Mutating a three-helix minibinder against archease

The target is a bacterial archease, from a protein family associated with RNA ligation. The binding site centers on an exposed helix, with strands and loops on either side.

Target sequence: MAAKRGGGRKAPAPSFSLLPHTSEASVRAHGRTWAELHMNAAKGLMALWGLDAGKAQWNEKVSFQSDTPEDLLVVWLEELVYRLSARGEVWAGGRAVEATGRSLALNASWRALGEGERPAREVKAATYHGLKVERAAGLFSATVILDV

Starting binder, 69 residues: MRRYTAEEIIELARELLRRTRNERVQFRARAYLRSGGDRRLLRNLVRMTERFGSPADRAYARIFRAYLQ

Structure prediction before any mutation:
């Protein structure tokens, strides 16, 4: 395990190579309730973007229904991606009004992306890849792979 | 039953983008098209269209879902 540090080490060029997926990121979130799971996943996405909640500028409720908790998690994170990318709107906190395995309703707070403010990295999508919401020892957990 | 090629799916996504009035469906259709047909993004487009799309939009989602299987 005398692995090299820092860049610059080059292996000989192979006769072929596998093209890896160029970049992926993930958010692993936990919660003792459904509400906590969803809120912590959203906080993880905010942290990946390097955006803080800031001062809320308006409130706008969001509500989702689904047959699976995995889809609820994706649709919630996809709302954040859509709002930032398409509308320049940033989640500024809020609280769940209802959260079950099949529904999520939030009193969400929002703000505009500031002049010159940009996320530290782009997120193209929250994906369903390998996604499973599990519960063990009273704790819900999920890892969401992000296409960046 | 008709089988669609990847190129035909891309063209149907362009049609959906032109006709849909739903901004979230538009967003996902654009993302799929910009990716050059990434199947993971097609899955997101299907879900977004099923959730927010008109009945006419959802006809496209059924084709896309069949293609993904």
């Amino acid at each position: 395990m005398a692995a090299k540090r820092g860049g610059g080490r080059k292996a000989p060029a192979p006769s072929f190579s596998l093209l890896p997926h160029t970049s992926e990121a993930s958010v692993r979130a936990h919660g003792r309730t459904w509400a906590e799971l969803h809120m912590n996943a959203a906080k993880g996405l905010m942290a990946l973007w390097g955006l803080d909640a800031g001062k809320a500028q308006w409130n706008e409720k969001v509500s989702f229904q689904s047959d699976t908790p995995e889809d609820l998690l994706v649709v919630w994170l996809e709302e954040l991606v859509y709002r930032l990318s398409a509308r320049g709107e940033v989640w500024a906190g809020g609280r769940a009004v209802e959260a079950t395995g099949r529904s999520l309703a939030l009193n969400a707070s929002w703000r505009a992306l500031g002049e010159g403010e940009r996320p530290a990295r782009e997120v193209k999508a929250a994906t369903y890849h390998g996604l499973k919401v599990e519960r063990a020892a009273g704790l819900f957990s999920a890892t969401v792979i992000l296409d960046v | 039953m008709r089988r669609y090629t990847a190129e035909e799916i891309i063209e149907l996504a362009r049609e959906l983008l032109r006709r849909t009035r739903n901004e979230r469906v538009q967003f996902r259709a654009r993302a799929y098209l910009r990716s050059g047909g990434d199947r993971r993004l097609l899955r997101n487009l299907v879900r977004m269209t099923e959730r927010f799309g008109s009945p006419a939009d959802r006809a496209y989602a059924r084709i896309f879902r069949a293609y993904l299987q």

The target's site helix presents the acidic Asp71, Glu78 and Glu79 among the nonpolar Val74 and Val75 and the aromatic Tyr82. Target residues Ser63 to Ser66 and Ala125 to Tyr128 flank it. The binder approaches with its second and third helices.

All structures and binding outcomes here are computed, not measured. Each trial mutates the template, meaning the best binder so far, and is judged against it.

Trial 1 changes Arg40 to Gln, and predicted affinity for the target decreases. Arg40, in the binder's third helix, forms a salt bridge with target Glu24. Glutamine only grazes target Thr127, Tyr128 and His129. Being shorter and neutral, it cannot replace the charge pair, which probably explains the loss.

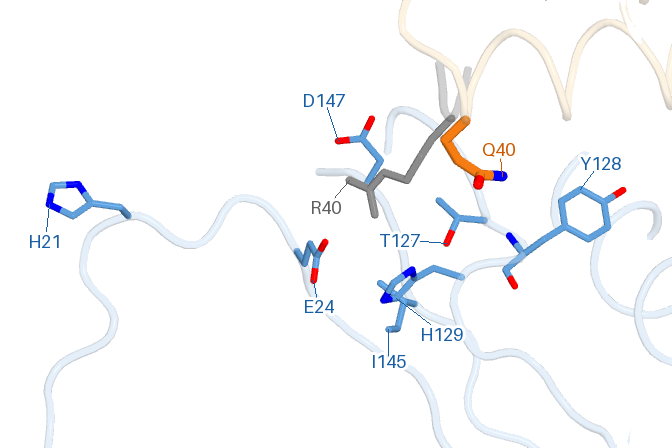
Arg40 to Gln near target Glu24, Thr127, Tyr128 and His129, with the old side chain gray, the new one orange and target residues blue. Only one of the repeated predictions is pictured each time, with dashes for its possible hydrogen bonds; the text follows the consensus of the predictions, so the two can differ.

Trial 2 changes Arg51 to Trp, and the modelled interaction is essentially unaffected. Near the end of the third helix, Arg51 pairs with target Asp71, hydrogen-bonds to the Gln65 backbone and rests against Val75. Tryptophan gives up the polar links but lies against target Ser66 and Val75, while binder Met48 gains contact with target Glu78. The new packing may offset what is lost. The template keeps Arg51.

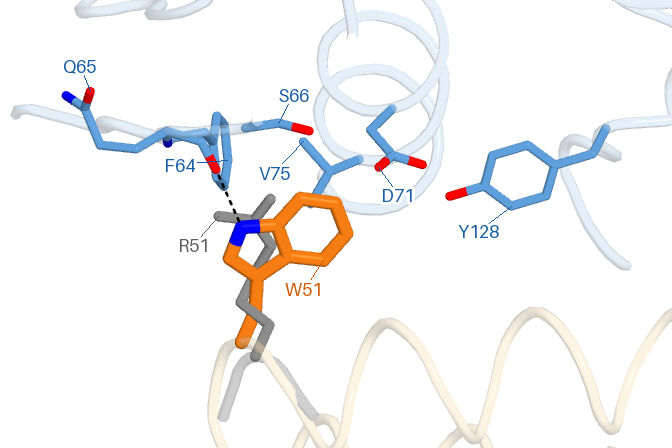
Arg51 to Trp, with target Gln65, Ser66, Asp71 and Val75.

Trial 3 builds the Arg28 to Gln variant, which is predicted to be the weaker binder. From the second helix, Arg28 forms a salt bridge with target Glu78, hydrogen-bonds to the Lys124 backbone and touches Ala125. Glutamine retains just a hydrogen bond to Glu78. Binder Met48 picks up target Val75 and Glu78, apparently too little to make up for the lost charge and reach.

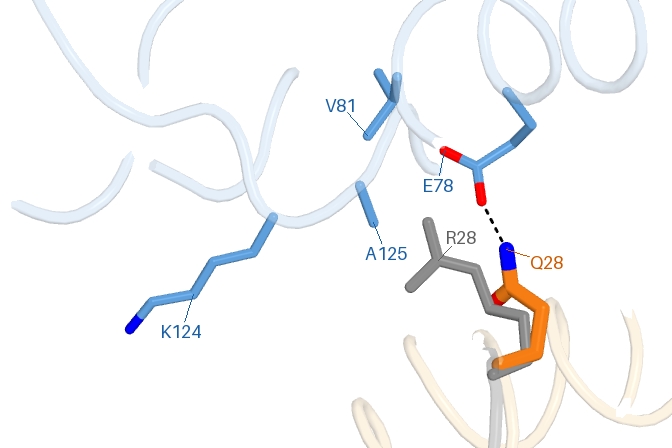
Arg28 to Gln, with target Glu78, Lys124 and Ala125.

Trial 4 alters the binder by Arg24 to Leu and Phe27 to Ile. Its predicted grip loosens sharply, and the model cannot place it reliably. In the template, these second-helix residues share target Tyr82. Arg24 also pairs with target Glu79, and Phe27 covers target Val81, Ser85 and Ala86. The mutations remove a charge and a flat ring together, so neither can be blamed alone.

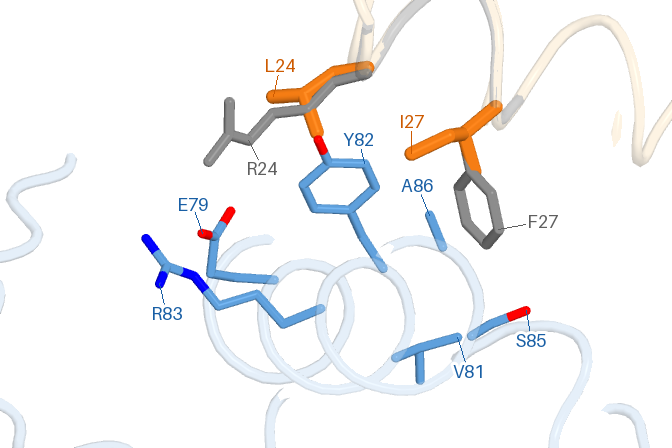
Arg24 to Leu and Phe27 to Ile laid onto the template's pose, with target Glu79, Val81, Tyr82, Ser85 and Ala86.

Trial 5 combines Arg24 to Phe with Arg51 to Ala, and computed affinity falls steeply. No dependable binding pose emerges. Neither new side chain can form the salt bridges that the arginines make with target Glu79 and Asp71. Trial 2 tolerates losing the Asp71 pair, which points toward position 24, although alanine also lacks tryptophan's bulk.

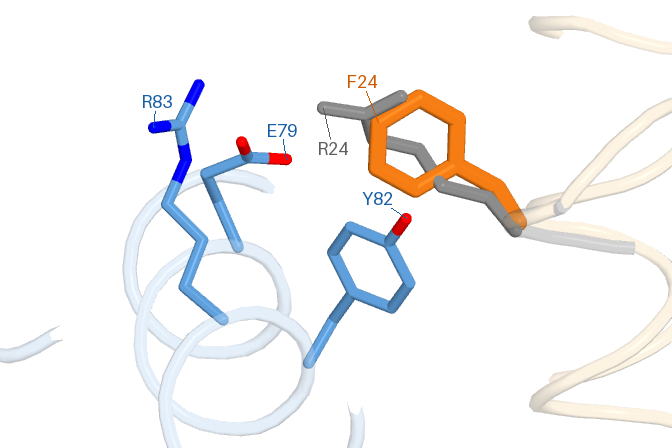
Arg24 to Phe laid onto the template's pose, with target Glu79, Tyr82 and Arg83.

Trial 6 changes Leu41 to Asp, and the predicted interaction suffers badly, leaving the binder's position uncertain. Leu41, in the third helix, only brushes target Ala125 and Asp147, so lost contacts hardly explain the result. Aspartate may be repelled by Asp147, or it may disturb the binder's own helix packing.

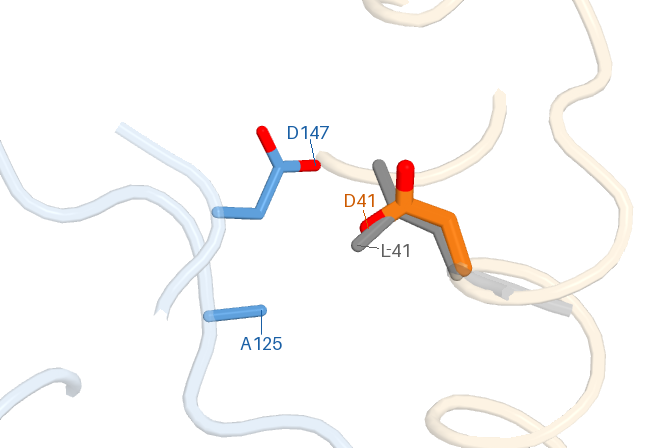
Leu41 to Asp laid onto the template's pose, with target Ala125 and Asp147.

Trial 7 builds the Arg28 to His variant, a much weaker binder by prediction. Like glutamine, histidine hydrogen-bonds to target Glu78 but loses the salt bridge and the contacts with target Lys124 and Ala125. Binder Asn44 gains target Tyr128, and binder Met48 gains target Val75 and Glu78. The contacts do not show why histidine fares worse than glutamine.

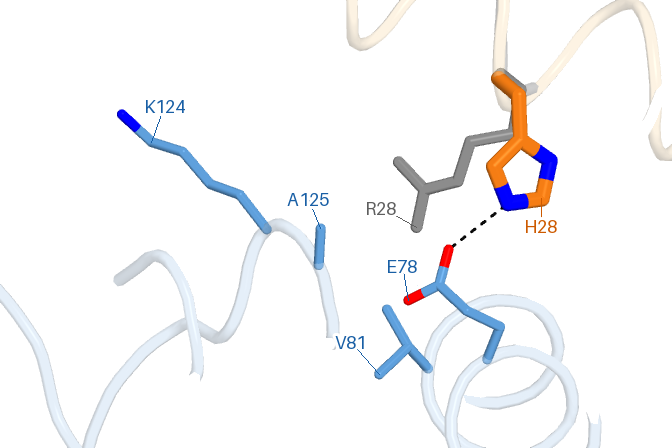
Arg28 to His, with target Glu78, Lys124 and Ala125.

Trial 8 alters the binder by Phe27 to Leu and Arg40 to Lys, and its modelled grip stays about as it was. Leucine holds target Tyr82 but lets go of Val81, Ser85 and Ala86. Lysine preserves the salt bridge to target Glu24 and adds contact with His129. Binder Leu41, Asn44 and Met48 also gain packing. Read alongside trial 1, this suggests that positive charge is what counts at position 40. Neither mutation is kept.

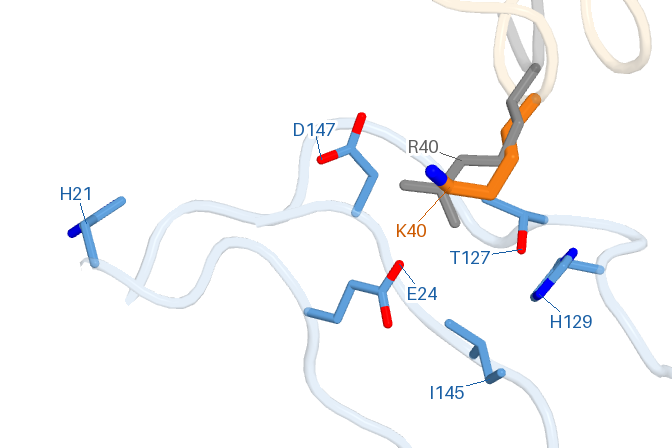
Arg40 to Lys, with target Glu24 and His129.

Trial 9 changes Asn44 to Ser, and predicted affinity drops greatly. From the middle of the third helix, the Asn44 amide hydrogen-bonds to target Glu78 and the Ala126 backbone, linking the site helix to the neighboring strand. Serine is polar too, but seems too short to span that gap and scarcely reaches either partner. Binder Arg43 also loses its packing against target Tyr128.

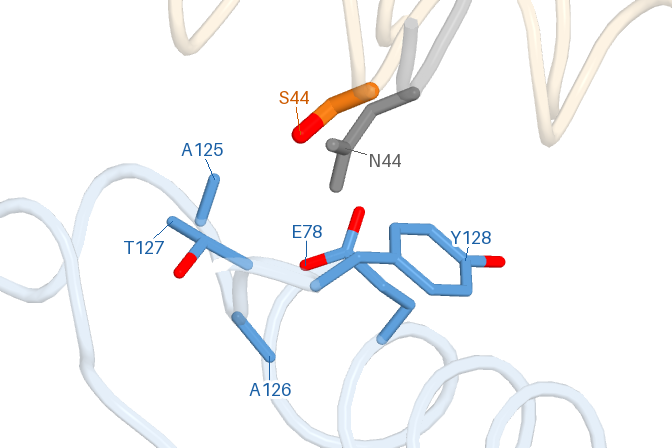
Asn44 to Ser, with target Glu78, Ala125 and Ala126.

Trial 10 changes Asn44 to Ile, and the computed interaction suffers. Isoleucine sits against target Glu78 and Tyr128, but its side chain cannot form hydrogen bonds. Binder Arg28 also slips off target Ala125. The loss is milder than with serine, suggesting that filling the space recovers some of what the amide provides.

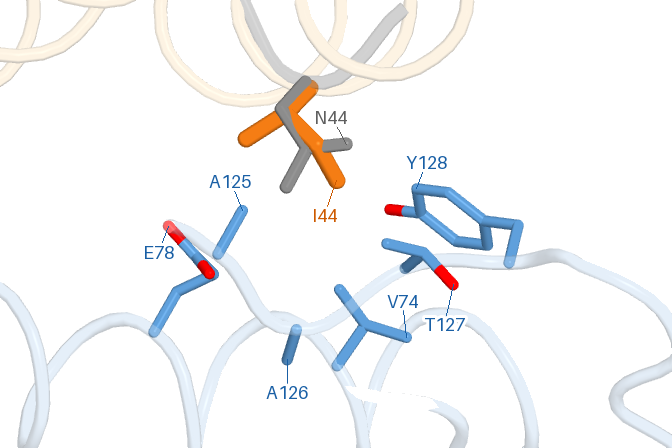
Asn44 to Ile, with target Glu78, Ala126 and Tyr128.

Trial 11 builds a variant with Phe27 to Tyr and Arg28 to Thr, and it is expected to bind far more weakly. Tyrosine keeps the ring contacts with target Tyr82, Ser85 and Ala86, though not Val81. The short threonine makes no lasting contact with the target. Position 28 is the likelier cause, given trials 3 and 7, but the tyrosine is not tested alone.

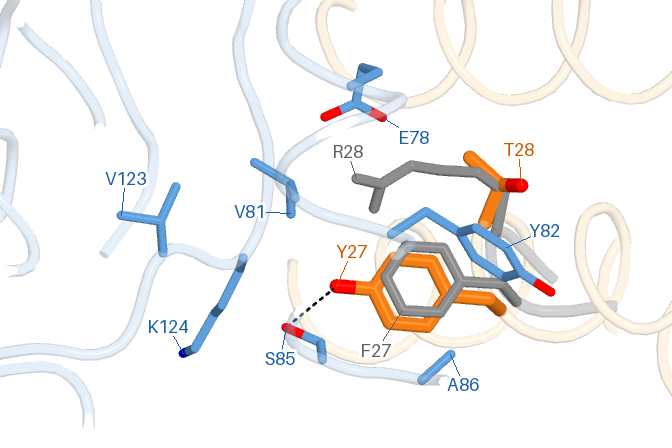
Phe27 to Tyr and Arg28 to Thr, with target Glu78, Tyr82, Ser85, Ala86 and Lys124.

Trial 12 alters the binder by Ile9 to Val, and its predicted grip is much the same. This position is in the first helix, and neither side chain engages the target. Trimming a methyl group there appears harmless, and the template keeps isoleucine.

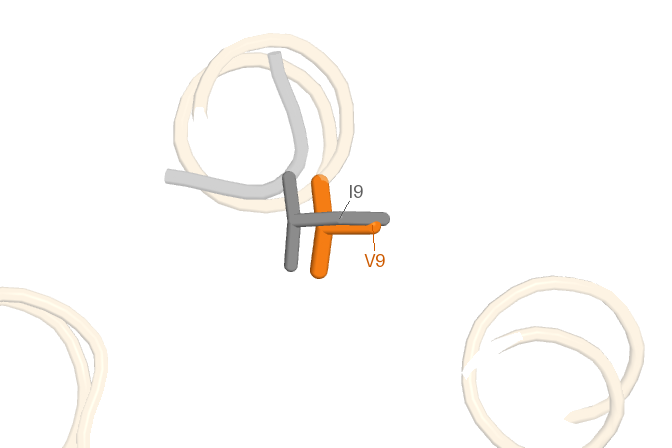
Ile9 to Val, with no target residue near enough to draw.

Trial 13 changes Arg47 to Asn, and modelled affinity is maintained. In the third helix, Arg47 pairs with target Asp71 and leans on Tyr128. Asparagine instead hydrogen-bonds to Tyr128 and the Asp71 backbone and touches target Val75. Binder Arg43 now forms a salt bridge with Asp71, while binder Arg51 trades Val75 for a hydrogen bond to target Ser66. The charge at position 47 looks replaceable, but the template is unchanged.

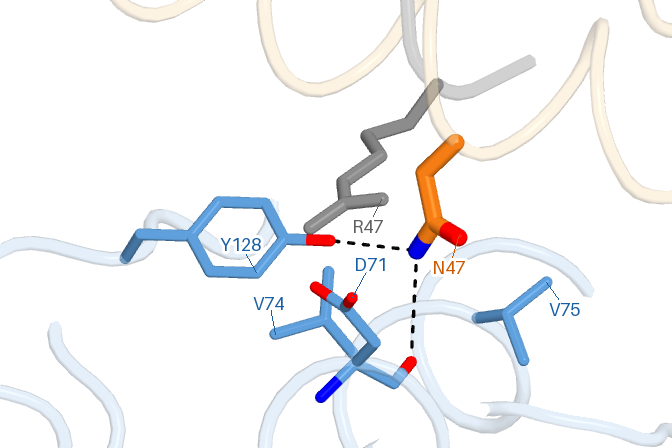
Arg47 to Asn, with target Asp71, Val75 and Tyr128.

Trial 14 changes Arg24 to Glu, and the predicted interaction suffers severely, with no trustworthy pose. Arginine pairs with target Glu79 and lies along Tyr82, despite the nearby positive charge of target Arg83. Glutamate might suit Arg83, but it would face a like charge in Glu79. Together with trials 4 and 5, this suggests that the Glu79 pairing helps anchor the binder.

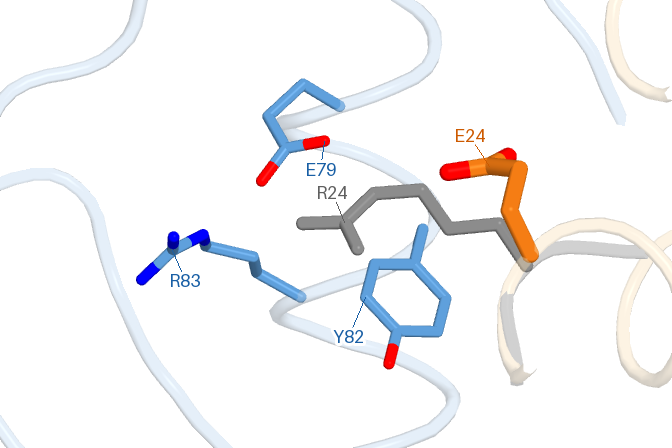
Arg24 to Glu laid onto the template's pose, with target Glu79, Tyr82 and Arg83.

Trial 15 builds a variant with Arg28 to Ala and Arg43 to Asp, predicted to be the weaker binder. Alanine loses all of Arg28's contacts. In the third helix, aspartate only skims target Tyr128, where Arg43 had rested. Binder Asn44 also loses its bond to the target's Ala126 backbone, and binder Arg47 its salt bridge to target Asp71. The loss cannot be divided between the mutations.

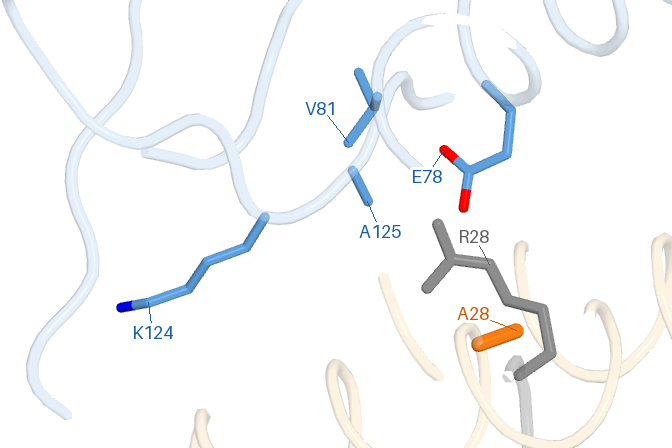
Arg28 to Ala, with target Glu78, Lys124 and Ala125.

Trial 16 alters the binder by Arg47 to Leu, and its predicted grip tightens. Leucine gives up the salt bridge to target Asp71 and the contact with Tyr128, settling against target Asp71, Val74 and Val75. The valines form a nonpolar patch, which leucine probably covers better than arginine or asparagine. Binder Asn44 and Met48 gain packing against target Glu78. Binder Arg51 also leaves Asp71 and moves its hydrogen bond from the target's Gln65 backbone to that of Ser63. This variant becomes the template.

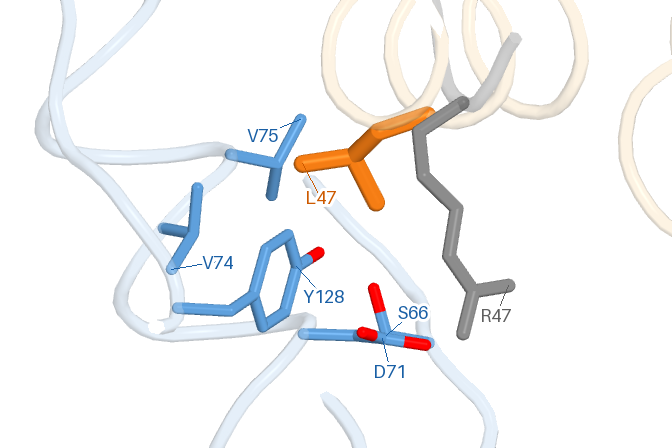
Arg47 to Leu, with target Asp71, Val74, Val75 and Tyr128.

Trial 17 combines Arg28 to Phe with Arg51 to Asn, and computed affinity increases. Phenylalanine abandons the salt bridge to target Glu78 and the contacts with Lys124 and Ala125, laying its ring against target Glu78 and Tyr82. Asparagine hydrogen-bonds to the target's Gln65 backbone, replacing arginine's contacts with Ser63 and Val75. Binder Met48 spreads onto target Val75 and Glu79, and binder Arg65 pairs with target Asp71. A large ring may supply packing that the smaller replacements at position 28 could not, but the gain belongs to the pair. Both mutations join Leu47 in the template.

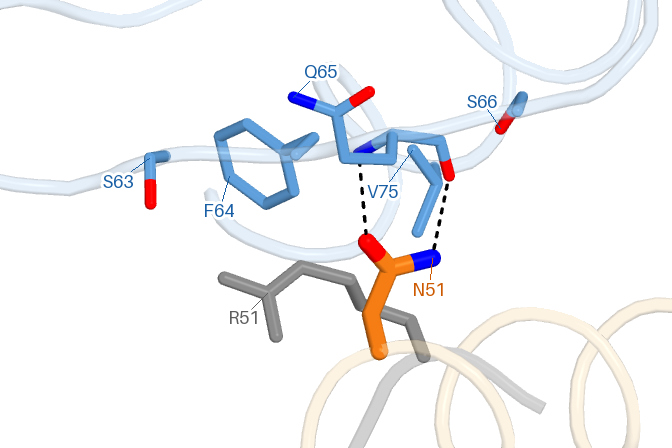
Arg51 to Asn, with target Ser63, Phe64, Gln65 and Val75.

Trial 18 changes Phe52 to Ile, and the modelled interaction suffers. At the end of the third helix, Phe52 meets the aromatic target Phe64. The shorter, branched isoleucine makes no persistent target contact, so the ring's reach probably matters. Binder Met48 also loses target Glu79, and binder Arg65 loses target Asp71. Phe52 stays.

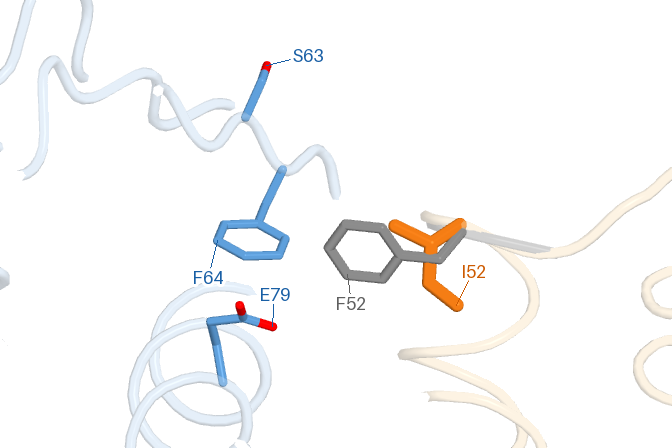
Phe52 to Ile, with target Phe64 and Glu79.

Trial 19 builds the Arg43 to Ile variant, which is predicted to be the stronger binder. In the current template, Arg43 pairs with target Asp71 and both touches and hydrogen-bonds to target Tyr128. Isoleucine merely grazes Tyr128, and the salt bridge from binder Arg65 to Asp71 disappears too. These contacts do not explain the gain. The mutation is carried forward.

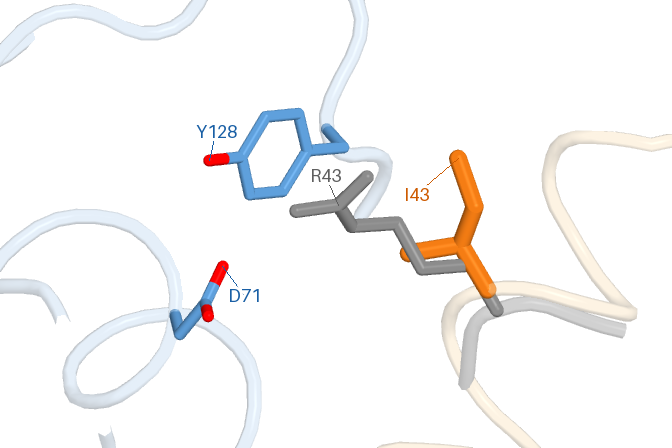
Arg43 to Ile, with target Asp71 and Tyr128.

The best design overall carries Arg28 to Phe, Arg43 to Ile, Arg47 to Leu and Arg51 to Asn. It is predicted to bind far better than the starting binder, and its interface is modelled with confidence.

Final binder: MRRYTAEEIIELARELLRRTRNERVQFFARAYLRSGGDRRLLINLVLMTENFGSPADRAYARIFRAYLQ

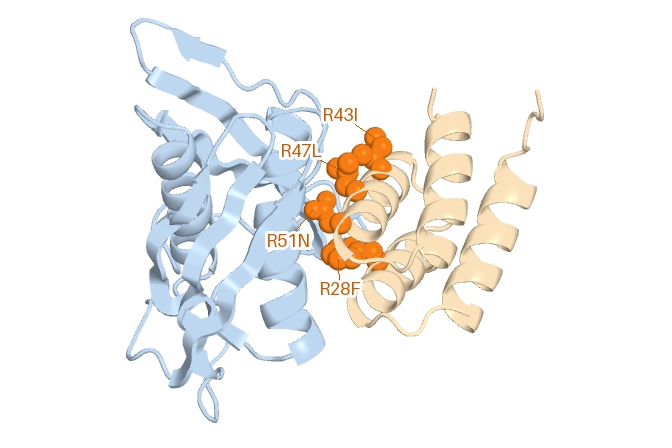
The whole final complex, with the target pale blue, the binder pale orange and the side chains that differ from the start as orange spheres.

For this target, the predictions favor nonpolar coverage of the site helix, held by well-placed polar anchors. The clearest anchors are binder Arg24, paired with target Glu79, and binder Asn44, whose amide links target Glu78 to the Ala126 backbone. Binder Glu23, never mutated, bonds to target Tyr82 and Arg87. A positive residue at binder position 40 is favored in the starting design, although its salt bridge is not among the final contacts.

The favored packing puts binder Leu47 over target Val74 and Val75, Met48 along target Val75, Glu78 and Glu79, and an aromatic ring at position 52 against target Phe64. Binder Phe27 and Phe28 both meet target Tyr82, with Phe28 supported only in combination with Asn51 at the target's Gln65 backbone. Isoleucine is preferred to arginine at binder position 43, for reasons that remain unclear.

The predictions argue against acidic residues at binder positions 24 and 41, serine or isoleucine at 44, and small or neutral polar side chains at 28. They also discourage giving every target acid a charged partner, since the best design has no salt bridge to either Asp71 or Glu78.